Mutating a nanobody against a Vibrio LprI-domain protein

The target is the lysozyme inhibitor LprI N-terminal domain-containing protein from Vibrio: MRFNKFYLLTLLCIPLTSYSTTWEALLKSNVDQAYTEFNEKIAYCNANKQPLKKITDDWFIHLSKNEKLAAASYIQYLADKDCWGDALTKYESALLSYAAESNDKKQLNERLYFSKVYRNKMLENTFKNLDVSELMSWYEKEGGVSPFDFFDFLIQYPEFQHPELKK

The starting nanobody, numbered sequentially like the target: QVKLEESGGGLVQAGRSLRLSCAASEHLFSISVMGWFRQAPGKERESVAVISTSGSRTSYADSVKGRFTISRDNAKKTLYLQMNSLKPEDTAVYYCAALLFGGWDGGSWGQGTQVTVSS

Structure prediction before any mutation:
């Protein structure tokens, strides 16, 4: 049995569009890759959360209730940043490059909104209520803090387990 | 906007059960400690139950311990409160809240759902 011999002489004309990448398409691919890696890193950090060791140092135990909340929130920010911050920086860099080339700012604007509404509001509250100098010295002395569930902070201090809030 | 929307409230007879739900419209749900709070007429808002980010750990107010169960489905971004053996004293507006930076005071809150328990 002989197959048509002429089909082997036809070069595989792979569509050039399958191998052609515009600079914009490459930048979009870089965004997609960096987003995937960032989400994978977040999942890793969440799966590897450690119990929070109770803070017994004088700088902390003498804080007011609200100052303790600000301190714990800032420690959580630092711990999370140490775990996934490099992946986030890579993603943000890719977003800037893509938005600059494409003028498609949708994903960049979502990132900026999250930073404004959550990160920047936390930092504003922290610095308004807390002198972080001793916290930062303590954090460095501890060699950093592993990512933790904020629930672990709450259960260590009875005043936070069931906070009463006024409307 | 980050939104929390409670549902499942209503009028129910004492001794019966009710299940509250809270839907989150944003990705913050999966990274937040969540809680249920309630406010009875003329009273201050009080904590009812709190649940860890993963859902594996819970804490309850003494007045509801053994009757209420908090749970979460992180894939559906939904918080639940199963309320069994309801008493007239459980009558309140029930709120869900996400713990954000700066604690519950700086947190995200739903608009509330009324639960009324008749004798």
């Amino acid at each position: 049995m002989r197959f048509n011999k002429f089909y082997l002489l036809t070069l595989l004309c792979i569509p050039l569009t399958s191998y052609s990448t515009t600079w914009e398409a490459l930048l979009k691919s870089n965004v997609d890759q960096a987003y995937t890696e960032f989400n994978e890193k977040i999942a890793y950090c969440n799966a590897n959360k450690q119990p929070l060791k109770k803070i017994t140092d004088d700088w902390f135990i003498h804080l007011s209730k609200n100052e303790k909340l600000a301190a714990a929130s800032y420690i959580q920010y630092l711990a999370d940043k140490d775990c996934w911050g490099d992946a986030l920086t890579k993603y943000e860099s890719a977003l800037l490059s893509y938005a600059a080339e494409s003028n498609d700012k949708k994903q960049l604007n979502e990132r900026l909104y999250f930073s404004k509404v959550y990160r920047n509001k936390m930092l504003e509250n922290t610095f308004k209520n807390l002198d972080v100098s001793e916290l930062m010295s303590w954090y460095e002395k501890e060699g950093g803090v592993s990512p933790f569930d904020f629930f672990d902070f709450l259960i260590q201090y009875p005043e936070f387990q069931h906070p009463e809030l006024k409307k | 906007q980050v939104k929390l929307e409670e549902s499942g409230g209503g009028l129910v007879q004492a001794g019966r059960s009710l299940r509250l739900s809270c839907a989150a419209s944003e990705h913050l749900f999966s990274i937040s400690v969540m809680g249920w709070f309630r406010q009875a007429p003329g009273k201050e808002r009080e904590s009812v139950a709190v649940i860890s980010t993963s859902g594996s750990r819970t804490s309850y107010a003494d007045s509801v311990k053994g009757r209420f169960t908090i749970s979460r489905d992180n894939a559906k971004k939904t918080l639940y409160l199963q309320m069994n053996s309801l008493k007239p004293e459980d009558t309140a507006v029930y709120y869900c809240a996400a713990l954000l930076f700066g604690g519950w005071d700086g947190g995200s809150w739903g608009q509330g759902t009324q639960v009324t328990v008749s004798s």

All structures and binding effects here are computed, and only experiments could confirm them.

What does L99V do in the nanobody's CDR3?

Prediction: It is expected to reduce affinity. Leu99 rests against the target's Phe150 and Leu154, whereas the valine variant has no reliable pose. A shorter side chain that branches next to the backbone may fit this patch poorly.

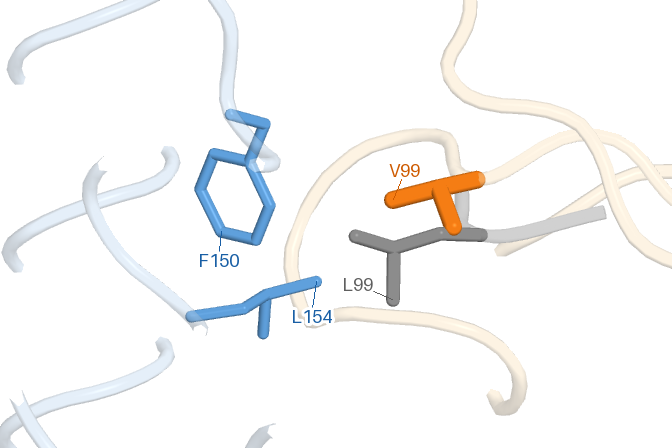
L99V beside target Phe150 and Leu154, with the old side chain gray, the new one orange and target residues blue. The close-ups each come from a single predicted structure, whose polar contacts are dashed; the text counts only contacts that most of the models share.

How do L28I, S52I and D105W fare together?

Prediction: The modelled interaction gets much weaker. Leu28 in CDR1 lies against the target's Phe114 and Tyr118, Ser52 in CDR2 meets its Phe151, and Asp105 in CDR3 only grazes its Leu165. The variant cannot be placed with confidence, and no single mutation can be blamed.

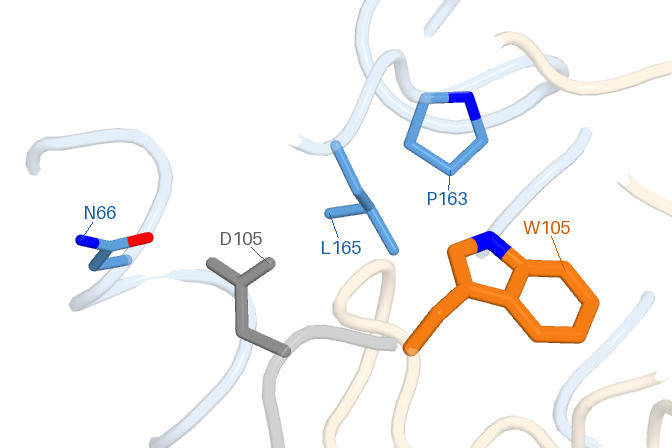
D105W overlaid on the earlier pose, near target Asn66, Pro163 and Leu165.

What happens with S54R in CDR2?

Prediction: Affinity is expected to fall. Ser54 only brushes the target's Asp149, and although arginine could in principle pair with that acid, no dependable pose emerges. The slight original contact does not explain the loss.

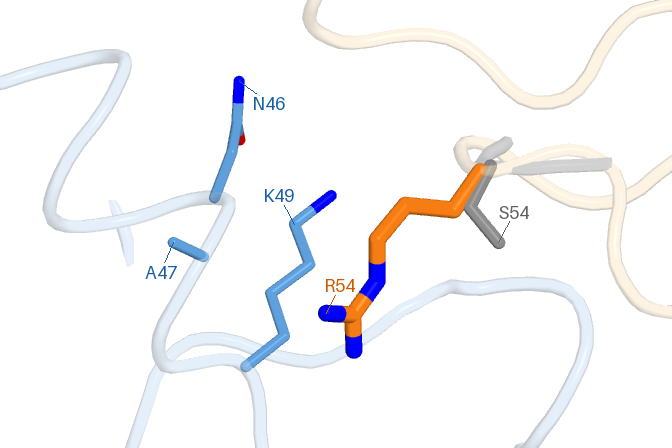
S54R near target Asn46, Ala47 and Lys49.

What comes of combining T53K, R57N and F101S?

Prediction: A large drop in affinity is expected. In CDR2, Thr53 hydrogen-bonds to the target's Asp149, while Arg57 lies on its Phe151 and forms a salt bridge with its Asp152. Phe101 in CDR3 contacts target Ser73, Tyr118 and Met122. The new pose is uncertain, but giving up both a charge pair and an aromatic ring is plausibly costly.

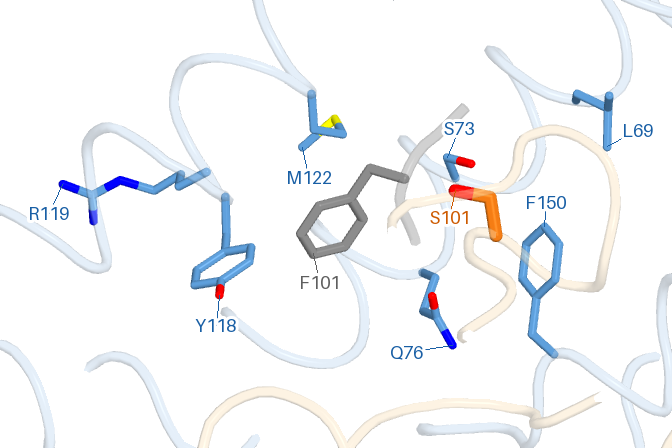
F101S overlaid on the earlier pose, near target Ser73, Tyr118 and Met122.

How does the design respond to L28F in CDR1?

Prediction: The modelled interaction gets stronger. Leu28 touches the target's Phe114 and Tyr118; Phe28 keeps only Tyr118, and the nanobody's Thr53 gains a hydrogen bond to target Lys49. An aromatic ring may suit this surface better, or help the loops settle differently. L28F enters the working design.

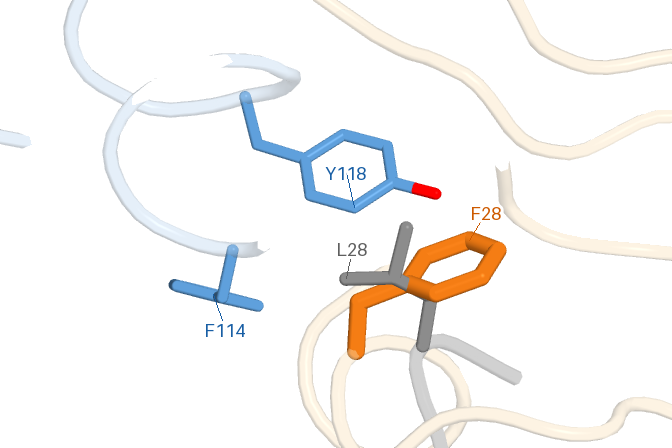
L28F beside target Phe114 and Tyr118.

What is the effect of S52G in CDR2?

Prediction: It is expected to reduce affinity sharply. Ser52 sits against the target's Phe151, but glycine barely reaches that ring or Asp149. The nanobody's Ser47 also loses its hydrogen bond to target His162, although its Glu26 picks up contact with target Phe114. Serine's small side chain probably supplies a close fit that glycine cannot.

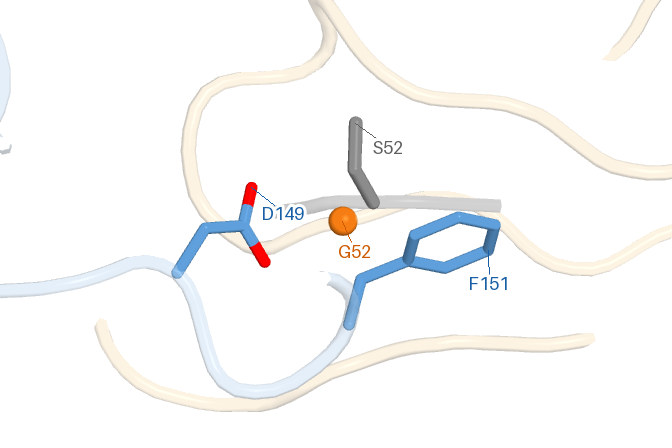
S52G beside target Asp149 and Phe151.

Where do V33F, F101L and W104M lead?

Prediction: They make the modelled interaction far weaker. In the working design, Val33 of CDR1 meets the target's Phe150 and Phe151, and Phe101 meets its Tyr118 and Met122. Trp104 of CDR3 lies on target Pro163 and hydrogen-bonds to the backbone of Phe160. No trustworthy pose results. Crowding at position 33 or the loss of the CDR3 rings could each contribute.

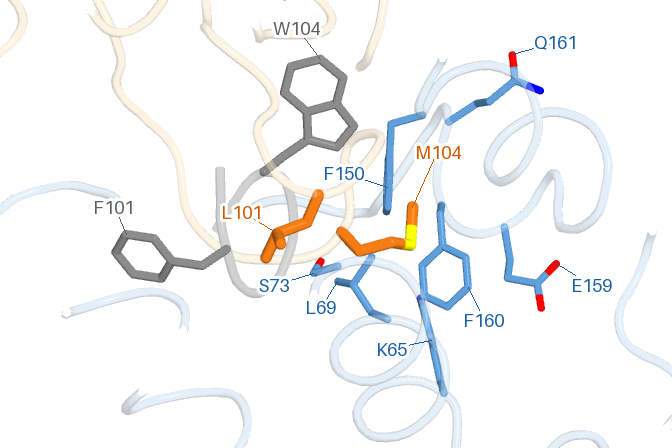
F101L and W104M overlaid on the earlier pose, near target Leu69, Ser73, Phe150 and Phe160.

What about F28L with S30K and S52V?

Prediction: Expected affinity falls steeply. The set removes the Phe28 ring from target Tyr118, puts a long positive side chain where Ser30 of CDR1 skims target Asn46, and adds branching at position 52, against target Phe151. Reversing L28F probably accounts for some of the loss, but the variant's contacts are unresolved.

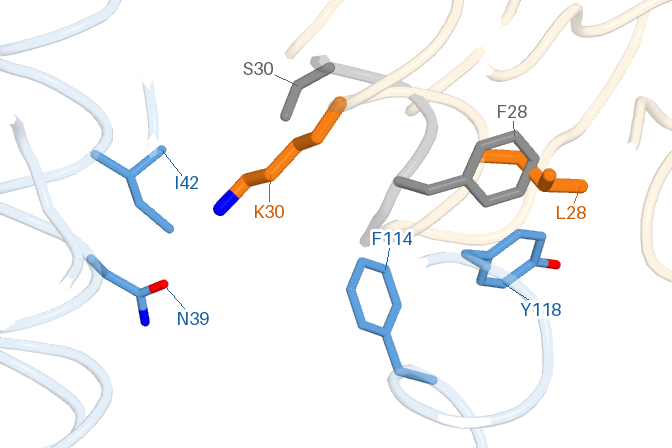
F28L and S30K overlaid on the earlier pose, near target Asn39, Ile42, Phe114 and Tyr118.

How does the set F28I, T53S and W104Y perform?

Prediction: The modelled interaction weakens greatly, leaving no reliable pose. Serine keeps the hydroxyl that Thr53 can offer target Lys49 and Asp149, but lacks its methyl group. Tyrosine stays aromatic yet may not reach the target's Phe160 backbone as Trp104 does, and isoleucine takes the ring away from target Tyr118. Their separate effects are unknown.

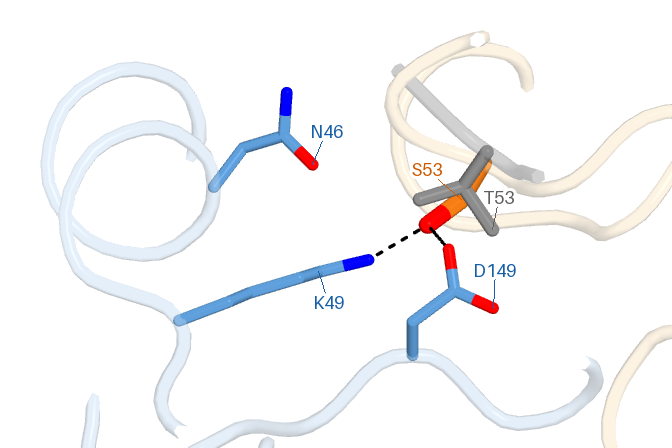
T53S near target Asn46, Lys49 and Asp149.

What follows from S52K, F101T and G103K?

Prediction: This step is expected to reduce affinity substantially. Lysines replace Ser52, against target Phe151, and Gly103 of CDR3, which just touches target Leu69. Threonine removes the ring that meets target Tyr118 and Met122. The pose is doubtful, though long charged side chains seem ill suited to these nonpolar neighbours.

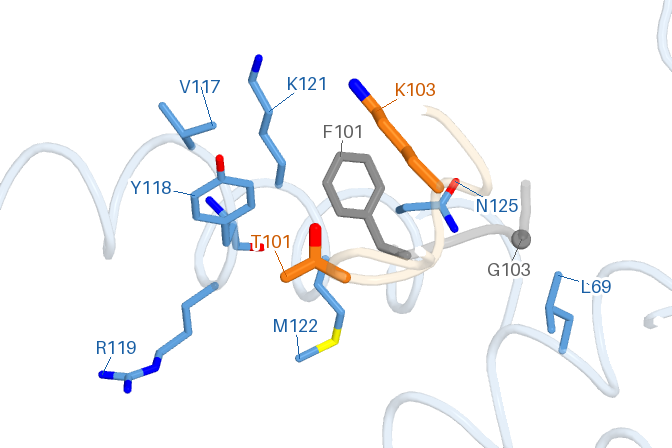
F101T and G103K overlaid on the earlier pose, near target Leu69, Tyr118 and Met122.

What does V50I change in CDR2?

Prediction: The modelled interaction gets weaker. Valine and isoleucine both contact the target's Phe151, and the nanobody's Arg45 is no longer close to target Lys167, which should if anything ease repulsion. The contacts therefore leave the result unexplained.

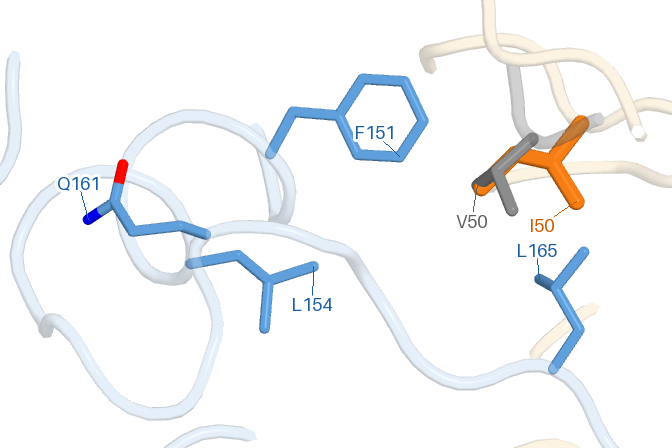
V50I near target Phe151, Leu154, Gln161 and Leu165.

How do I31L, S59W and G103P affect binding?

Prediction: Affinity is expected to be much lower. Ile31 of CDR1 and Gly103 make only glancing contact with target Asn46 and Leu69, respectively. Ser59 of CDR2 touches target Phe151 and hydrogen-bonds to Gln161. Tryptophan might crowd that spot and proline might distort CDR3, but without a credible pose both ideas are conjecture.

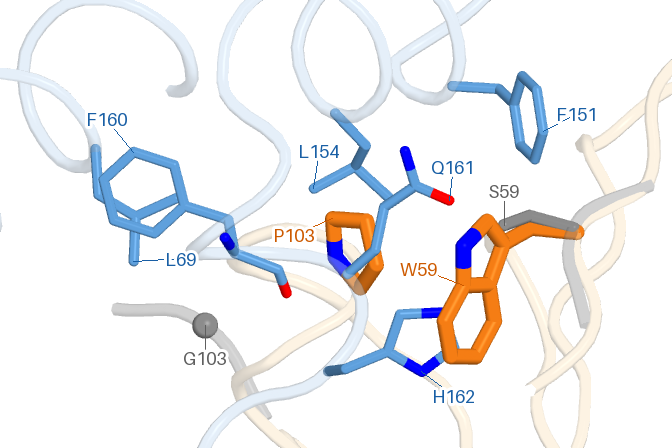
S59W and G103P overlaid on the earlier pose, near target Leu69, Phe151, Gln161 and His162.

What does G103N do by itself?

Prediction: It weakens the modelled interaction. Gly103 grazes the target's Leu69, while asparagine finds no steady partner. The nanobody's Arg45 again parts from target Lys167. Glycine may matter for the backbone shapes it allows CDR3, which would also fit the steps containing lysine or proline here.

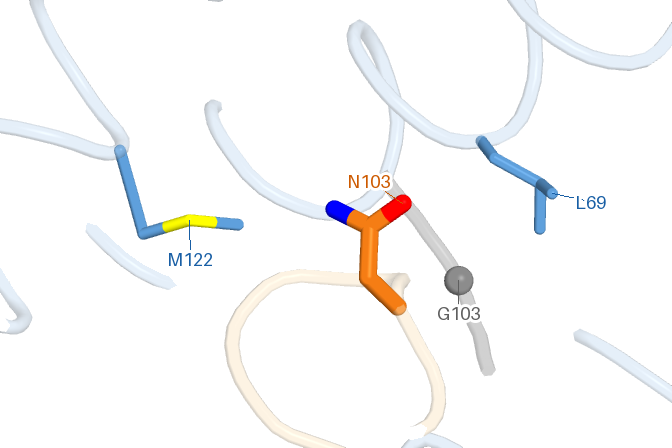
G103N near target Leu69 and Met122.

What is the result of F28L, T53R and L99I?

Prediction: Together they are expected to reduce affinity considerably, and the pose is unsettled. Besides removing the ring from target Tyr118, they replace Thr53, bonded to target Lys49 and Asp149, with an arginine that the lysine could repel. Isoleucine, like valine earlier, branches near the backbone where Leu99 meets target Phe150 and Leu154. Any of these may contribute.

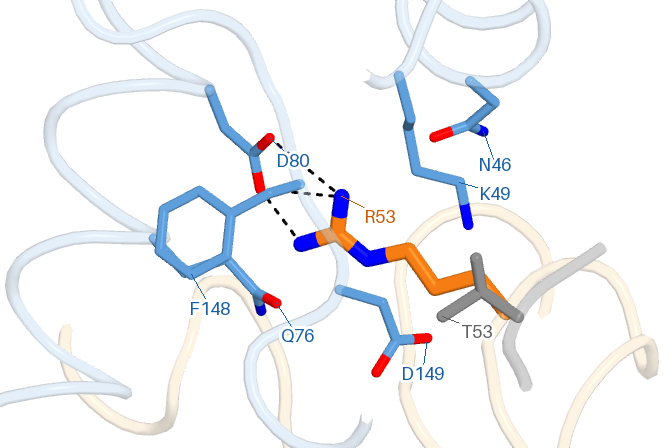
T53R near target Asn46, Lys49 and Asp149.

What do H27T, L99N and F101Y bring?

Prediction: They are expected to enhance affinity greatly. In CDR1, His27 hardly touches the target's Tyr35, whereas Thr27 hydrogen-bonds to it. Asn99 keeps leucine's contact with target Phe150 but not Leu154. Where Phe101 meets target Tyr118 and Met122, Tyr101 lies against Gln76, Tyr77, Asp80 and Met122, hydrogen-bonding to Asp80 and, through the backbone, to Gln76.

The nanobody's Phe28 also moves from target Tyr118 to Phe38, its Trp104 gains a hydrogen bond to the target's Gln161 backbone, and its Arg45 leaves target Lys167. Tyrosine plausibly helps by adding a hydroxyl while keeping the ring, but no mutation is tested separately. All three join the working design.

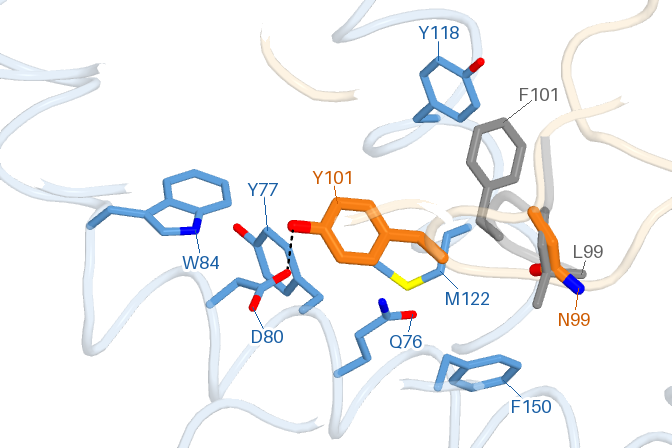
F101Y and L99N, with the old nanobody overlaid on the new pose, near target Gln76, Tyr77, Asp80 and Phe150.

The best design overall carries H27T, L28F, L99N and F101Y, and is predicted to bind far more strongly than the start, with a confidently modelled interface: QVKLEESGGGLVQAGRSLRLSCAASETFFSISVMGWFRQAPGKERESVAVISTSGSRTSYADSVKGRFTISRDNAKKTLYLQMNSLKPEDTAVYYCAANLYGGWDGGSWGQGTQVTVSS

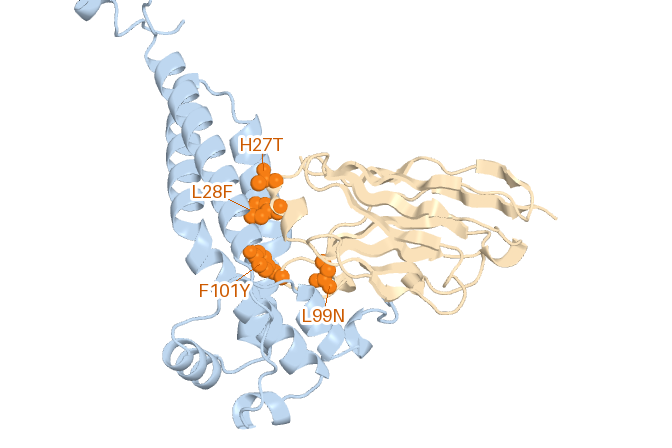
The final complex, with the target pale blue, the nanobody pale orange and the side chains that differ from the start as orange spheres.

What does this target want from a binder?

The predictions favor aromatic side chains against its helices. The nanobody's Phe28 ends up among target Phe38, Ile42, Trp84 and Arg111, and Tyr101 combines ring packing with a hydrogen bond to target Asp80. Trp104 covers target Pro163 and bonds to the neighbouring backbone.

Around target Phe150 and Phe151, they favor compact residues: the nanobody's Val33, Val50, Ser52 and Asn99. Small hydroxyl-bearing side chains serve the polar partners, with Thr27 meeting target Tyr35, Thr53 meeting Lys49 and Asp149, and Ser47 and Ser59 meeting His162. The nanobody's Arg57 supplies a positive charge for target Asp152.

Single mutations argue against valine at nanobody position 99, arginine at 54, isoleucine at 50, asparagine at 103 and especially glycine at 52. Combined mutations suggest, less firmly, avoiding bulk or added positive charge at 52, 53 and 103, and keeping the rings at 28, 101 and 104.